A binder at this site on ATP phosphoribosyltransferase from Cyanobacteriota faces mixed chemistry: greasy side chains lie beside hydroxyls, exposed backbone and charged groups, which are costly to bury without a partner. The starting point was a 65-residue minibinder with two helices. All structures and outcomes here were computed, so they reflect predictions rather than measured affinities.

Target: MLTIALPKGSLLRDSIDRFQQIGLDFSAFLEPKNRQLQILDPTHRAKALLVRAWDVPVYVEYGQAQLGIVGYDILREKKPAVAQLADLNFGGCRLSVAVPQASPYRRSVDLPPHGRVASKFVHCALEHFRRLDLPVEIIPLYGSVELGPITGMSEAIVDLVSTGRTLQENGLMEIEVLFDSSARLIAHPLSYRVNGDRLLDWVEKLRSVI

Starting binder: SELERLERALAIIKGLMKEWVEVVRIEYIAAGGRLGDPDLQAAIDTYTALREEKFEVEERIARLQ

The two are predicted to dock like this:
């Protein structure tokens, strides 16, 4: 039986819609009073696990799921031992540096030496500033990175941006893009050797509805 | 109306978020800028929970419109 790790949060609806297009109905996860963390599709051909987006790669990497859907941002940050089988072309956003609108900073290189940058994407942020030879401290904040500049804990943030509404509401402006992100279909690199044609059939069906 | 109730709830949540920004700031100063302080982390977690509630209420408002 195929097991699929599905991400809680912003990618969930589109993920479920893609599986529904190929005959796998996991829409129960979208019901307002849903408390289930795993469901069997009505045709009994696949099971879905509803997990935190941050944890999807772990489920795939350790074999709890054969397929997963997760943002490219998380793959870049965690660098899990998984294969990216497809760009699903939804959930588009970008990982960016943002600063207070009132600040004098307009490029990453404008930040003060030993400045602080709030982010949950610690690896990605370190790589960015290391490439610029800027000695910054990354402050790991998981959930409300805007608190960094608002409370004086940091001069900047590195976070995902889609519409920019959250940045604007907090008096922040985007100054530099690190990379673009979208939803990716992932599998363990060896799992299709073990599961053979059955897994490949599902992957081809998913590719046909991108 | 349901919309009026949700908009009042949203205003209350936003007010609480502003109050909790100040609590975070106070705890950060009290911790001497140390990020591992339990009281600071608890204040951050409280703000984060309010932010999640704000988004849930905003989503419900959007569905009514």
């Amino acid at each position: 039986m195929l097991t699929i790790a599905l991400p809680k949060g912003s990618l969930l609806r589109d993920s479920i819609d893609r599986f529904q297009q190929i005959g796998l109905d996991f829409s129960a996860f979208l019901e307002p009073k849903n408390r289930q963390l795993q469901i069997l599709d009505p045709t009994h051909r696949a099971k879905a696990l509803l997990v935190r987006a941050w944890d999807v790669p772990v489920y795939v990497e350790y074999g709890q799921a054969q397929l997963g859907i997760v943002g490219y941002d998380i793959l870049r940050e965690k660098k899990p031992a998984v294969a990216q089988l497809a760009d699903l072309n939804f959930g588009g956003c970008r990982l960016s540096v943002a600063v207070p609108q009132a600040s004098p900073y307009r490029r990453s290189v404008d930040l003060p030496p030993h400045g602080r940058v709030a982010s949950k994407f610690v690896h990605c942020a370190l790589e960015h500033f290391r490439r610029l030879d800027l000695p910054v401290e990354i402050i790991p904040l998981y959930g409300s990175v805007e608190l960094g500049p608002i409370t004086g804990m940091s001069e900047a943030i590195v976070d995902l941006v889609s519409t920019g509404r959250t940045l604007q509401e907090n008096g922040l402006m985007e100054i530099e893009v690190l990379f673009d992100s979208s939803a990716r279909l992932i599998a363990h690199p060896l799992s299709y050797r073990v599961n053979g044609d059955r897994l490949l059939d599902w992957v081809e069906k998913l590719r046909s509805v991108i | 109306s349901e919309l009026e109730r949700l908009e009042r709830a949203l205003a209350i949540i936003k007010g609480l978020m502003k109050e909790w920004v100040e609590v975070v700031r106070i705890e950060y100063i009290a911790a001497g800028g140390r990020l591992g302080d339990p009281d600071l982390q608890a204040a951050i977690d409280t703000y984060t929970a309010l932010r999640e509630e704000k988004f849930e209420v905003e989503e419900r408002i959007a569905r009514l419109q």

Residues numbered up to 65 are the binder's, and all higher numbers are the target's. Helix 1 lay against I150, T151 and M153, the connecting loop met I139, and helix 2 ran past S144, E146 and L147 toward E169. Each trial altered the running best, and its changes were kept only if it came out ahead.

Trial 1 was E59D. So, this variant versus the running best: they were predicted to bind about the same. Neither acid held a steady target contact from this spot on helix 2, and E59 stayed.

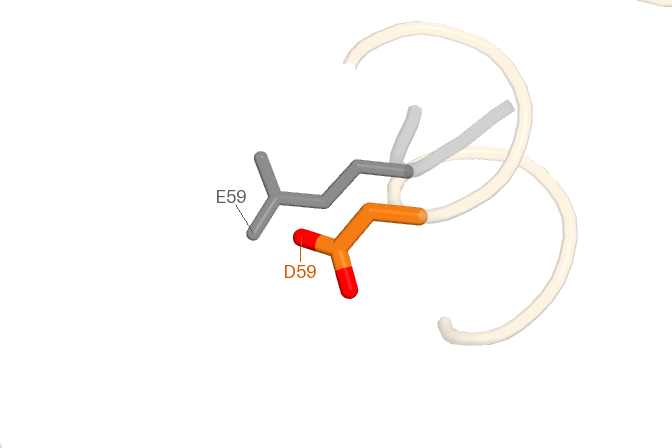
E59D, with no target residue near enough to draw; close-ups show old side chains in gray, new ones in orange and target residues in blue. In every panel, a dashed line is a polar contact in that particular model; the text follows the consensus of the predictions, so the two can differ.

In trial 2, incorporating V24M/R25S/R51K was predicted to reduce affinity sharply. V24 and R25 had rested on T151, R25 had hydrogen-bonded to the I150 backbone, and R51 had formed a salt bridge with E146. The variant had no reliable placement. Serine was probably too short to replace R25, though no single change could be blamed.

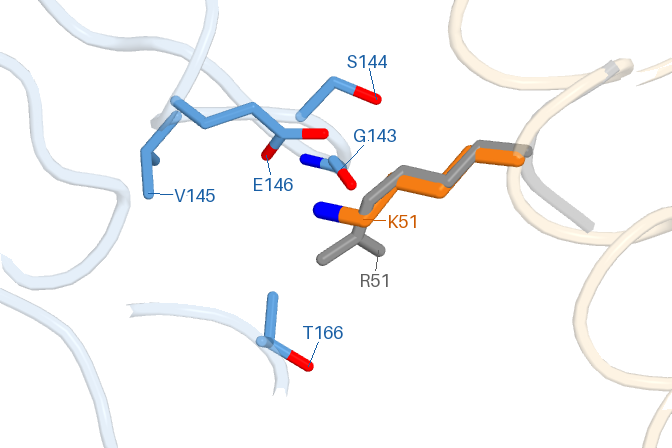
R51K near target G143, S144 and E146, with the variant laid onto the earlier pose.

Once V24R/R25E/L35V was introduced in trial 3, the binder was expected to hold the target far more loosely. No dependable complex emerged. Both helix 1 residues against T151 had changed charge, and the loop residue against I139 had shrunk, any of which could have hurt.

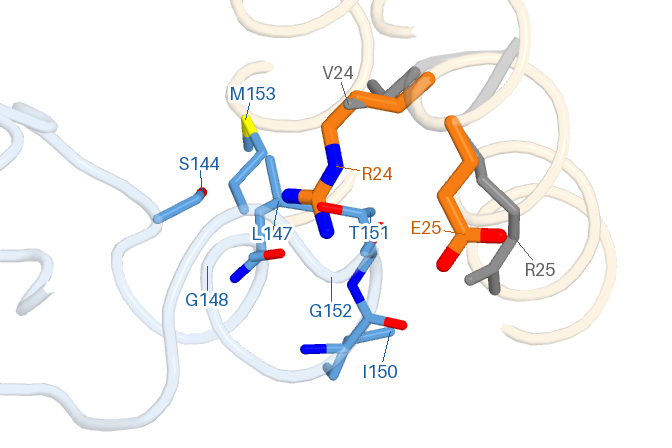
R25E and V24R superimposed on the earlier pose, near target I150, T151 and M153.

The predicted verdict on I44M/R51K, trial 4, was improved binding. On helix 2, I44 had touched only L147, whereas M44 also reached L141 and M153. K51 kept the E146 salt bridge but gave up arginine's hydrogen bond to the G143 backbone. Flexible methionine filling out a hydrophobic patch seemed the likelier benefit, although it was not tested alone. Both changes were carried forward.

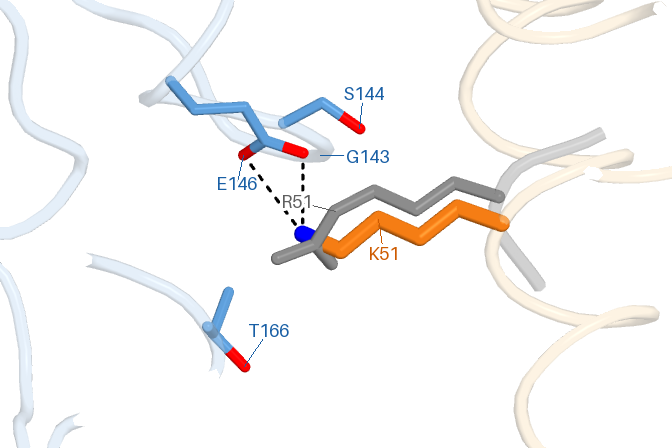
R51K with target G143, S144, E146 and T166.

The R25E variant was built from the running best for trial 5. Toward the target, it was the weaker binder by prediction. E25 still leaned on T151, but the hydrogen bond to the I150 backbone disappeared. Arginine can donate to a backbone carbonyl and a carboxylate cannot, which plausibly explained the loss.

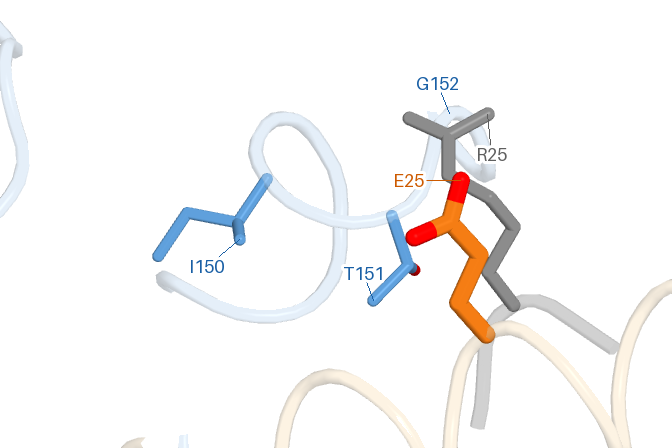
R25E beside target I150, T151 and G152.

Trial 6 set V24I/K51D against the running best: the variant was predicted to bind far more weakly. It could not be placed with confidence. Isoleucine added only a little bulk beside T151, while aspartate put a negative charge where lysine had paired with E146, making repulsion the stronger suspect.

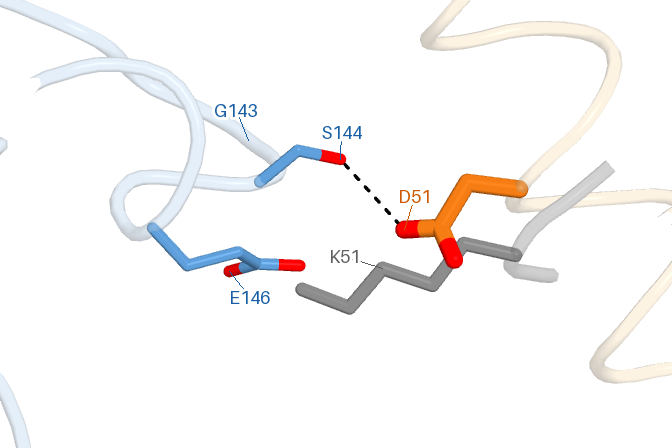
K51D with target G143, S144 and E146.

Incorporating L35V/E58F in trial 7 lowered the predicted affinity. V35 still touched I139 from the loop, and F58 found no steady partner where E58 had grazed R165. A shorter loop side chain or an exposed ring on helix 2 might have cost something, but the contacts did not settle it.

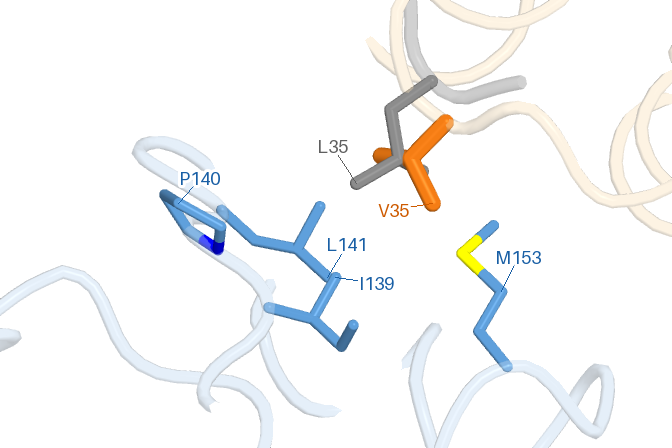
L35V among target I139, P140, L141 and M153.

With R25K/Y28Q/K51E in place for trial 8, the modelled binder held the target much more loosely. The old residues had supplied the I150 backbone bond, a ring against M153 and the E146 salt bridge. No trustworthy arrangement remained to inspect, but an acid facing E146 was again a likely liability.

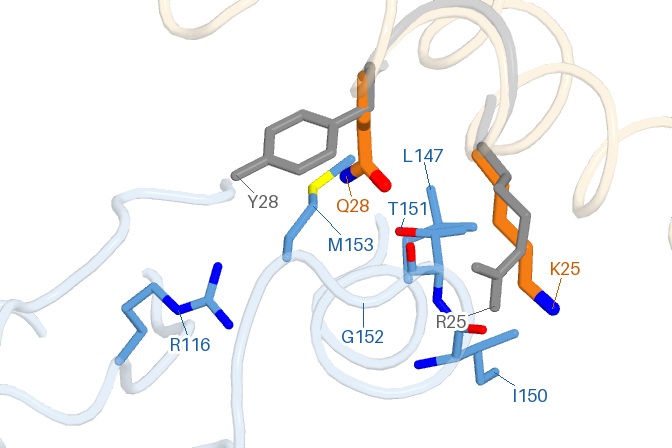
Y28Q and R25K overlaid on the earlier pose, near target R116, I150, T151 and M153.

For Y28W/F55Y/E59D in trial 9, the computed verdict was improved binding. W28 kept helix 1 against M153 with a larger ring, and the hydroxyl gained at position 55 allowed a hydrogen bond from helix 2 to T166. Binder L35 also picked up P140. D59 had no steady contact and had been neutral alone, so the gain probably came from one or both aromatics. All three changes joined the running best.

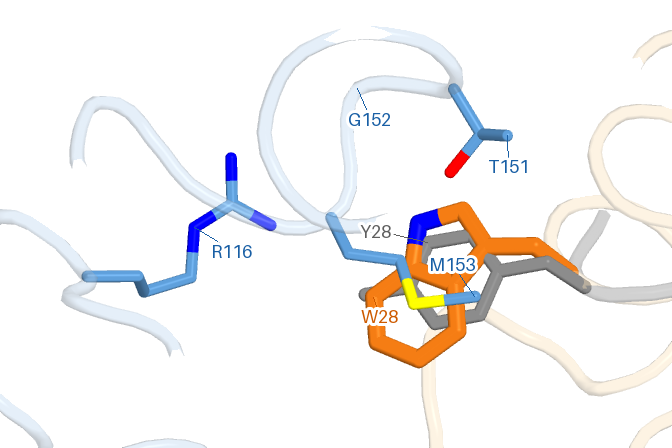
Y28W with target R116, T151, G152 and M153.

Trial 10 built V21M/K51L from that design, giving a much weaker predicted binder. V21 had sat against I150, while K51 had by now been hydrogen-bonding to S144 as well as pairing with E146. Leucine could do neither job, and methionine may have crowded I150, though the variant's position was too uncertain to tell.

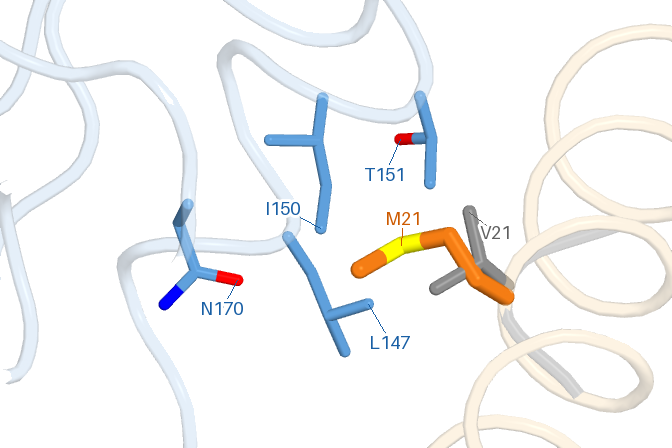
V21M placed on the earlier pose, near target L147, I150, T151 and N170.

Trial 11 was W28F/D45E. So, this variant versus the running best: it was predicted to bind more weakly. F28 still met M153, but binder L35 lost P140, and neither acid at position 45 engaged the target steadily. This suggested that the larger indole helped seat the nearby loop, without ruling out an effect of D45E.

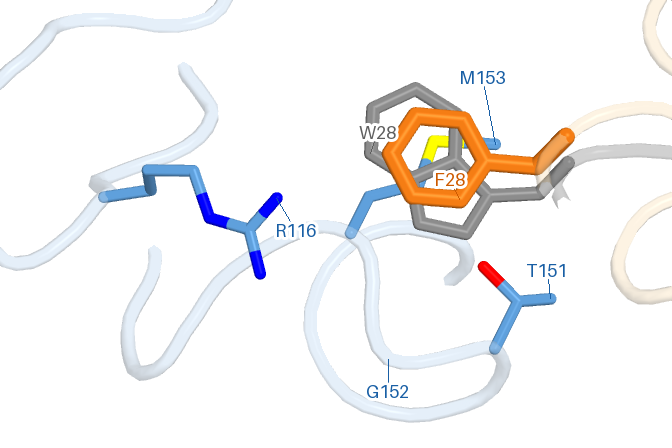
W28F beside target R116, T151, G152 and M153.

Incorporating M44V/Y47F/T48M in trial 12 was expected to cut affinity severely. M44 had spanned L141, L147 and M153, while Y47 and T48 had hydrogen-bonded to E146 and S144, respectively. Shortening the first and stripping the hydroxyls from the others probably undermined the middle of helix 2 as a binding surface, and no convincing complex was found.

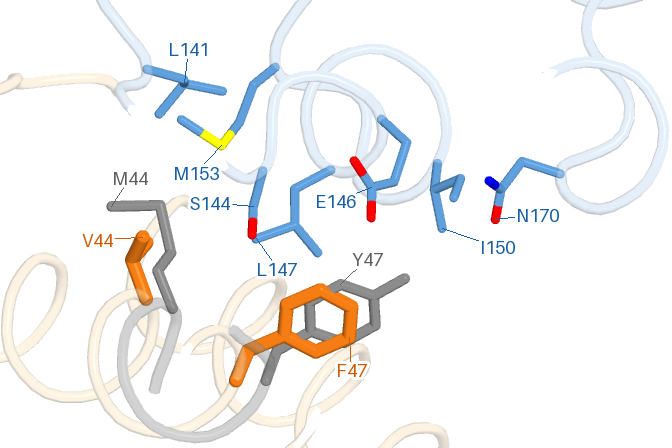
Y47F and M44V with target L141, S144, E146, L147 and M153.

Once trial 13 brought in R25H/T48Y/Y55T, the binder was predicted to grip far more loosely. The replaced residues had hydrogen-bonded to the I150 backbone, S144 and T166. Shorter side chains at 25 and 55 may have fallen out of reach, and tyrosine may have been too bulky at 48, but there was no secure placement to check.

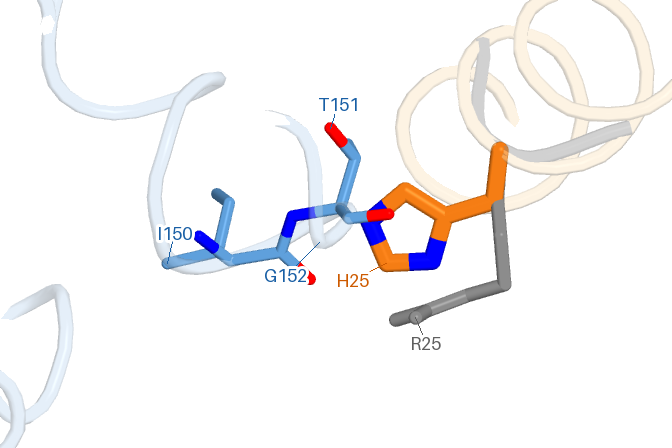
R25H mapped onto the earlier pose, beside target I150, T151 and G152.

The verdict on A30R in trial 14 was improved predicted binding. Neither alanine nor arginine at this helix 1 position touched the target steadily, so direct contacts did not explain it. An electrostatic effect on this acidic binder was one possibility. R30 was carried forward.

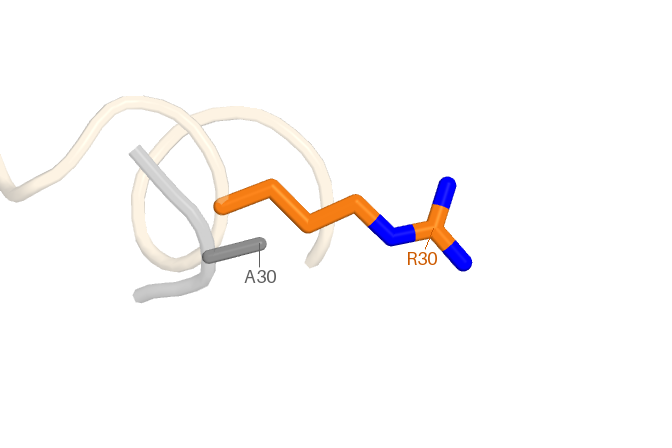
A30R, with no target residue close enough to show.

The A31S variant was built from the new running best in trial 15 and was predicted to be neither clearly stronger nor weaker. Position 31, on helix 1, had no lasting target contact either way. Binder L35 lost its contact with L141 at no apparent cost, and A31 stayed.

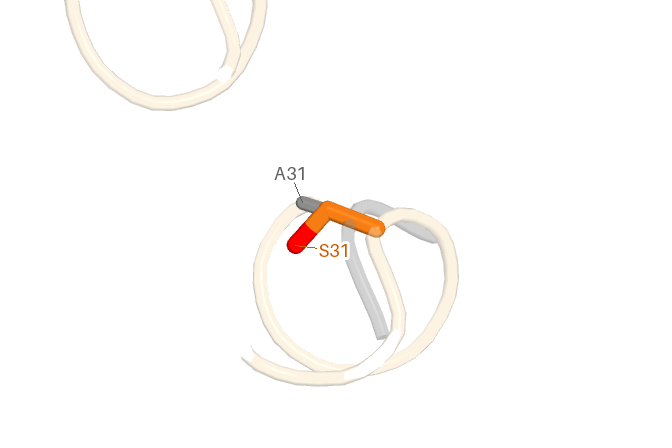
A31S, with no target residue within drawing range.

Trial 16 put V24T/K51D/E53R up against the running best: predicted binding was far weaker. Threonine made the T151 contact site more polar, aspartate replaced the partner of S144 and E146, and E53 had had no steady contact to lose. As with every variant lacking a positive charge at 51, no reliable bound structure emerged.

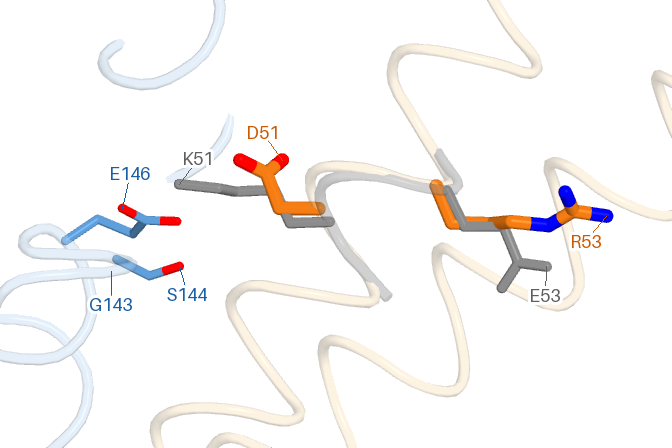
K51D and E53R laid over the earlier pose, with target G143, S144 and E146.

Incorporating L35K/M44H/Y55I in trial 17 greatly reduced the computed affinity. L35 had nestled against I139, P140 and L141, and M44 against L141, L147 and M153, whereas Y55 by then only brushed T166. The variant's placement was uncertain, but more polar side chains likely suited that greasy patch poorly.

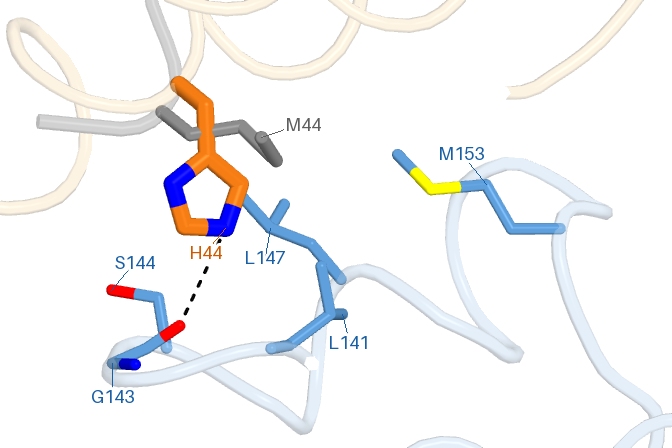
M44H among target L141, G143, S144, L147 and M153.

With S1G/E7Q/G15A introduced in trial 18, the binder was expected to bind about as before. These positions, at the N-terminus and along helix 1, made no steady target contact before or after, and the changes were not kept.

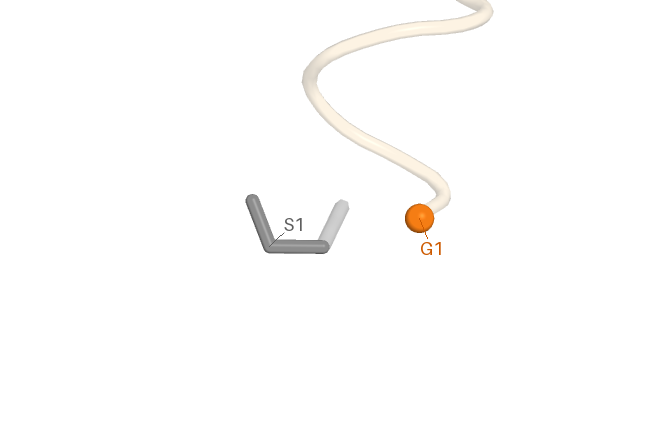
S1G, with no target residue near enough to appear.

The overall best was the trial 14 design, carrying Y28W/A30R/I44M/R51K/F55Y/E59D. It was predicted to bind far better than the start, with a confidently modelled interface.

Final binder: SELERLERALAIIKGLMKEWVEVVRIEWIRAGGRLGDPDLQAAMDTYTALKEEKYEVEDRIARLQ

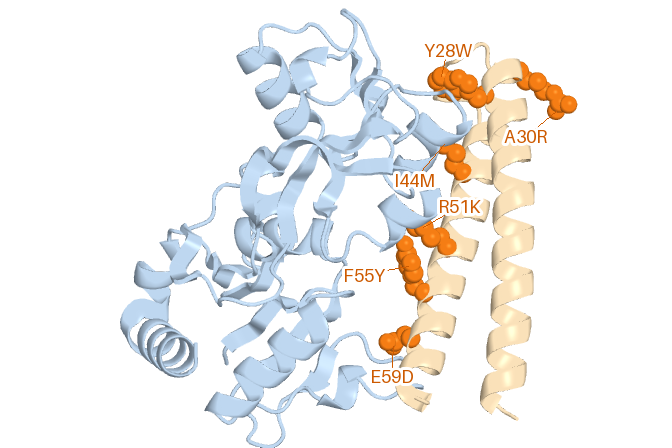
The whole final complex, with the target pale blue, the binder pale orange and side chains that differ from the start as orange spheres.

For this target, the predictions favored hydrophobic coverage bordered by matched polar partners. The coverage came from methionine at binder position 44 against L141, L147 and M153, tryptophan at 28 against M153, leucine at 35 along I139 to L141, and compact valines at 21 and 24 against I150 and T151. The polar partners were R25 for the I150 backbone, Y47 for E146, T48 for S144, a positive residue at 51 for E146, and K54, which was never varied, for E169. Arginine at 30 helped for reasons the contacts left unclear, while the bond from Y55 to T166 did not persist.

The predictions argued against an acid at 25, an acidic or greasy residue at 51, polar replacements at 35 and 44, and loss of the hydrogen bonds from 47 and 48. Only the first of those warnings rested on an isolated change, and the rest were inferred from changes made together.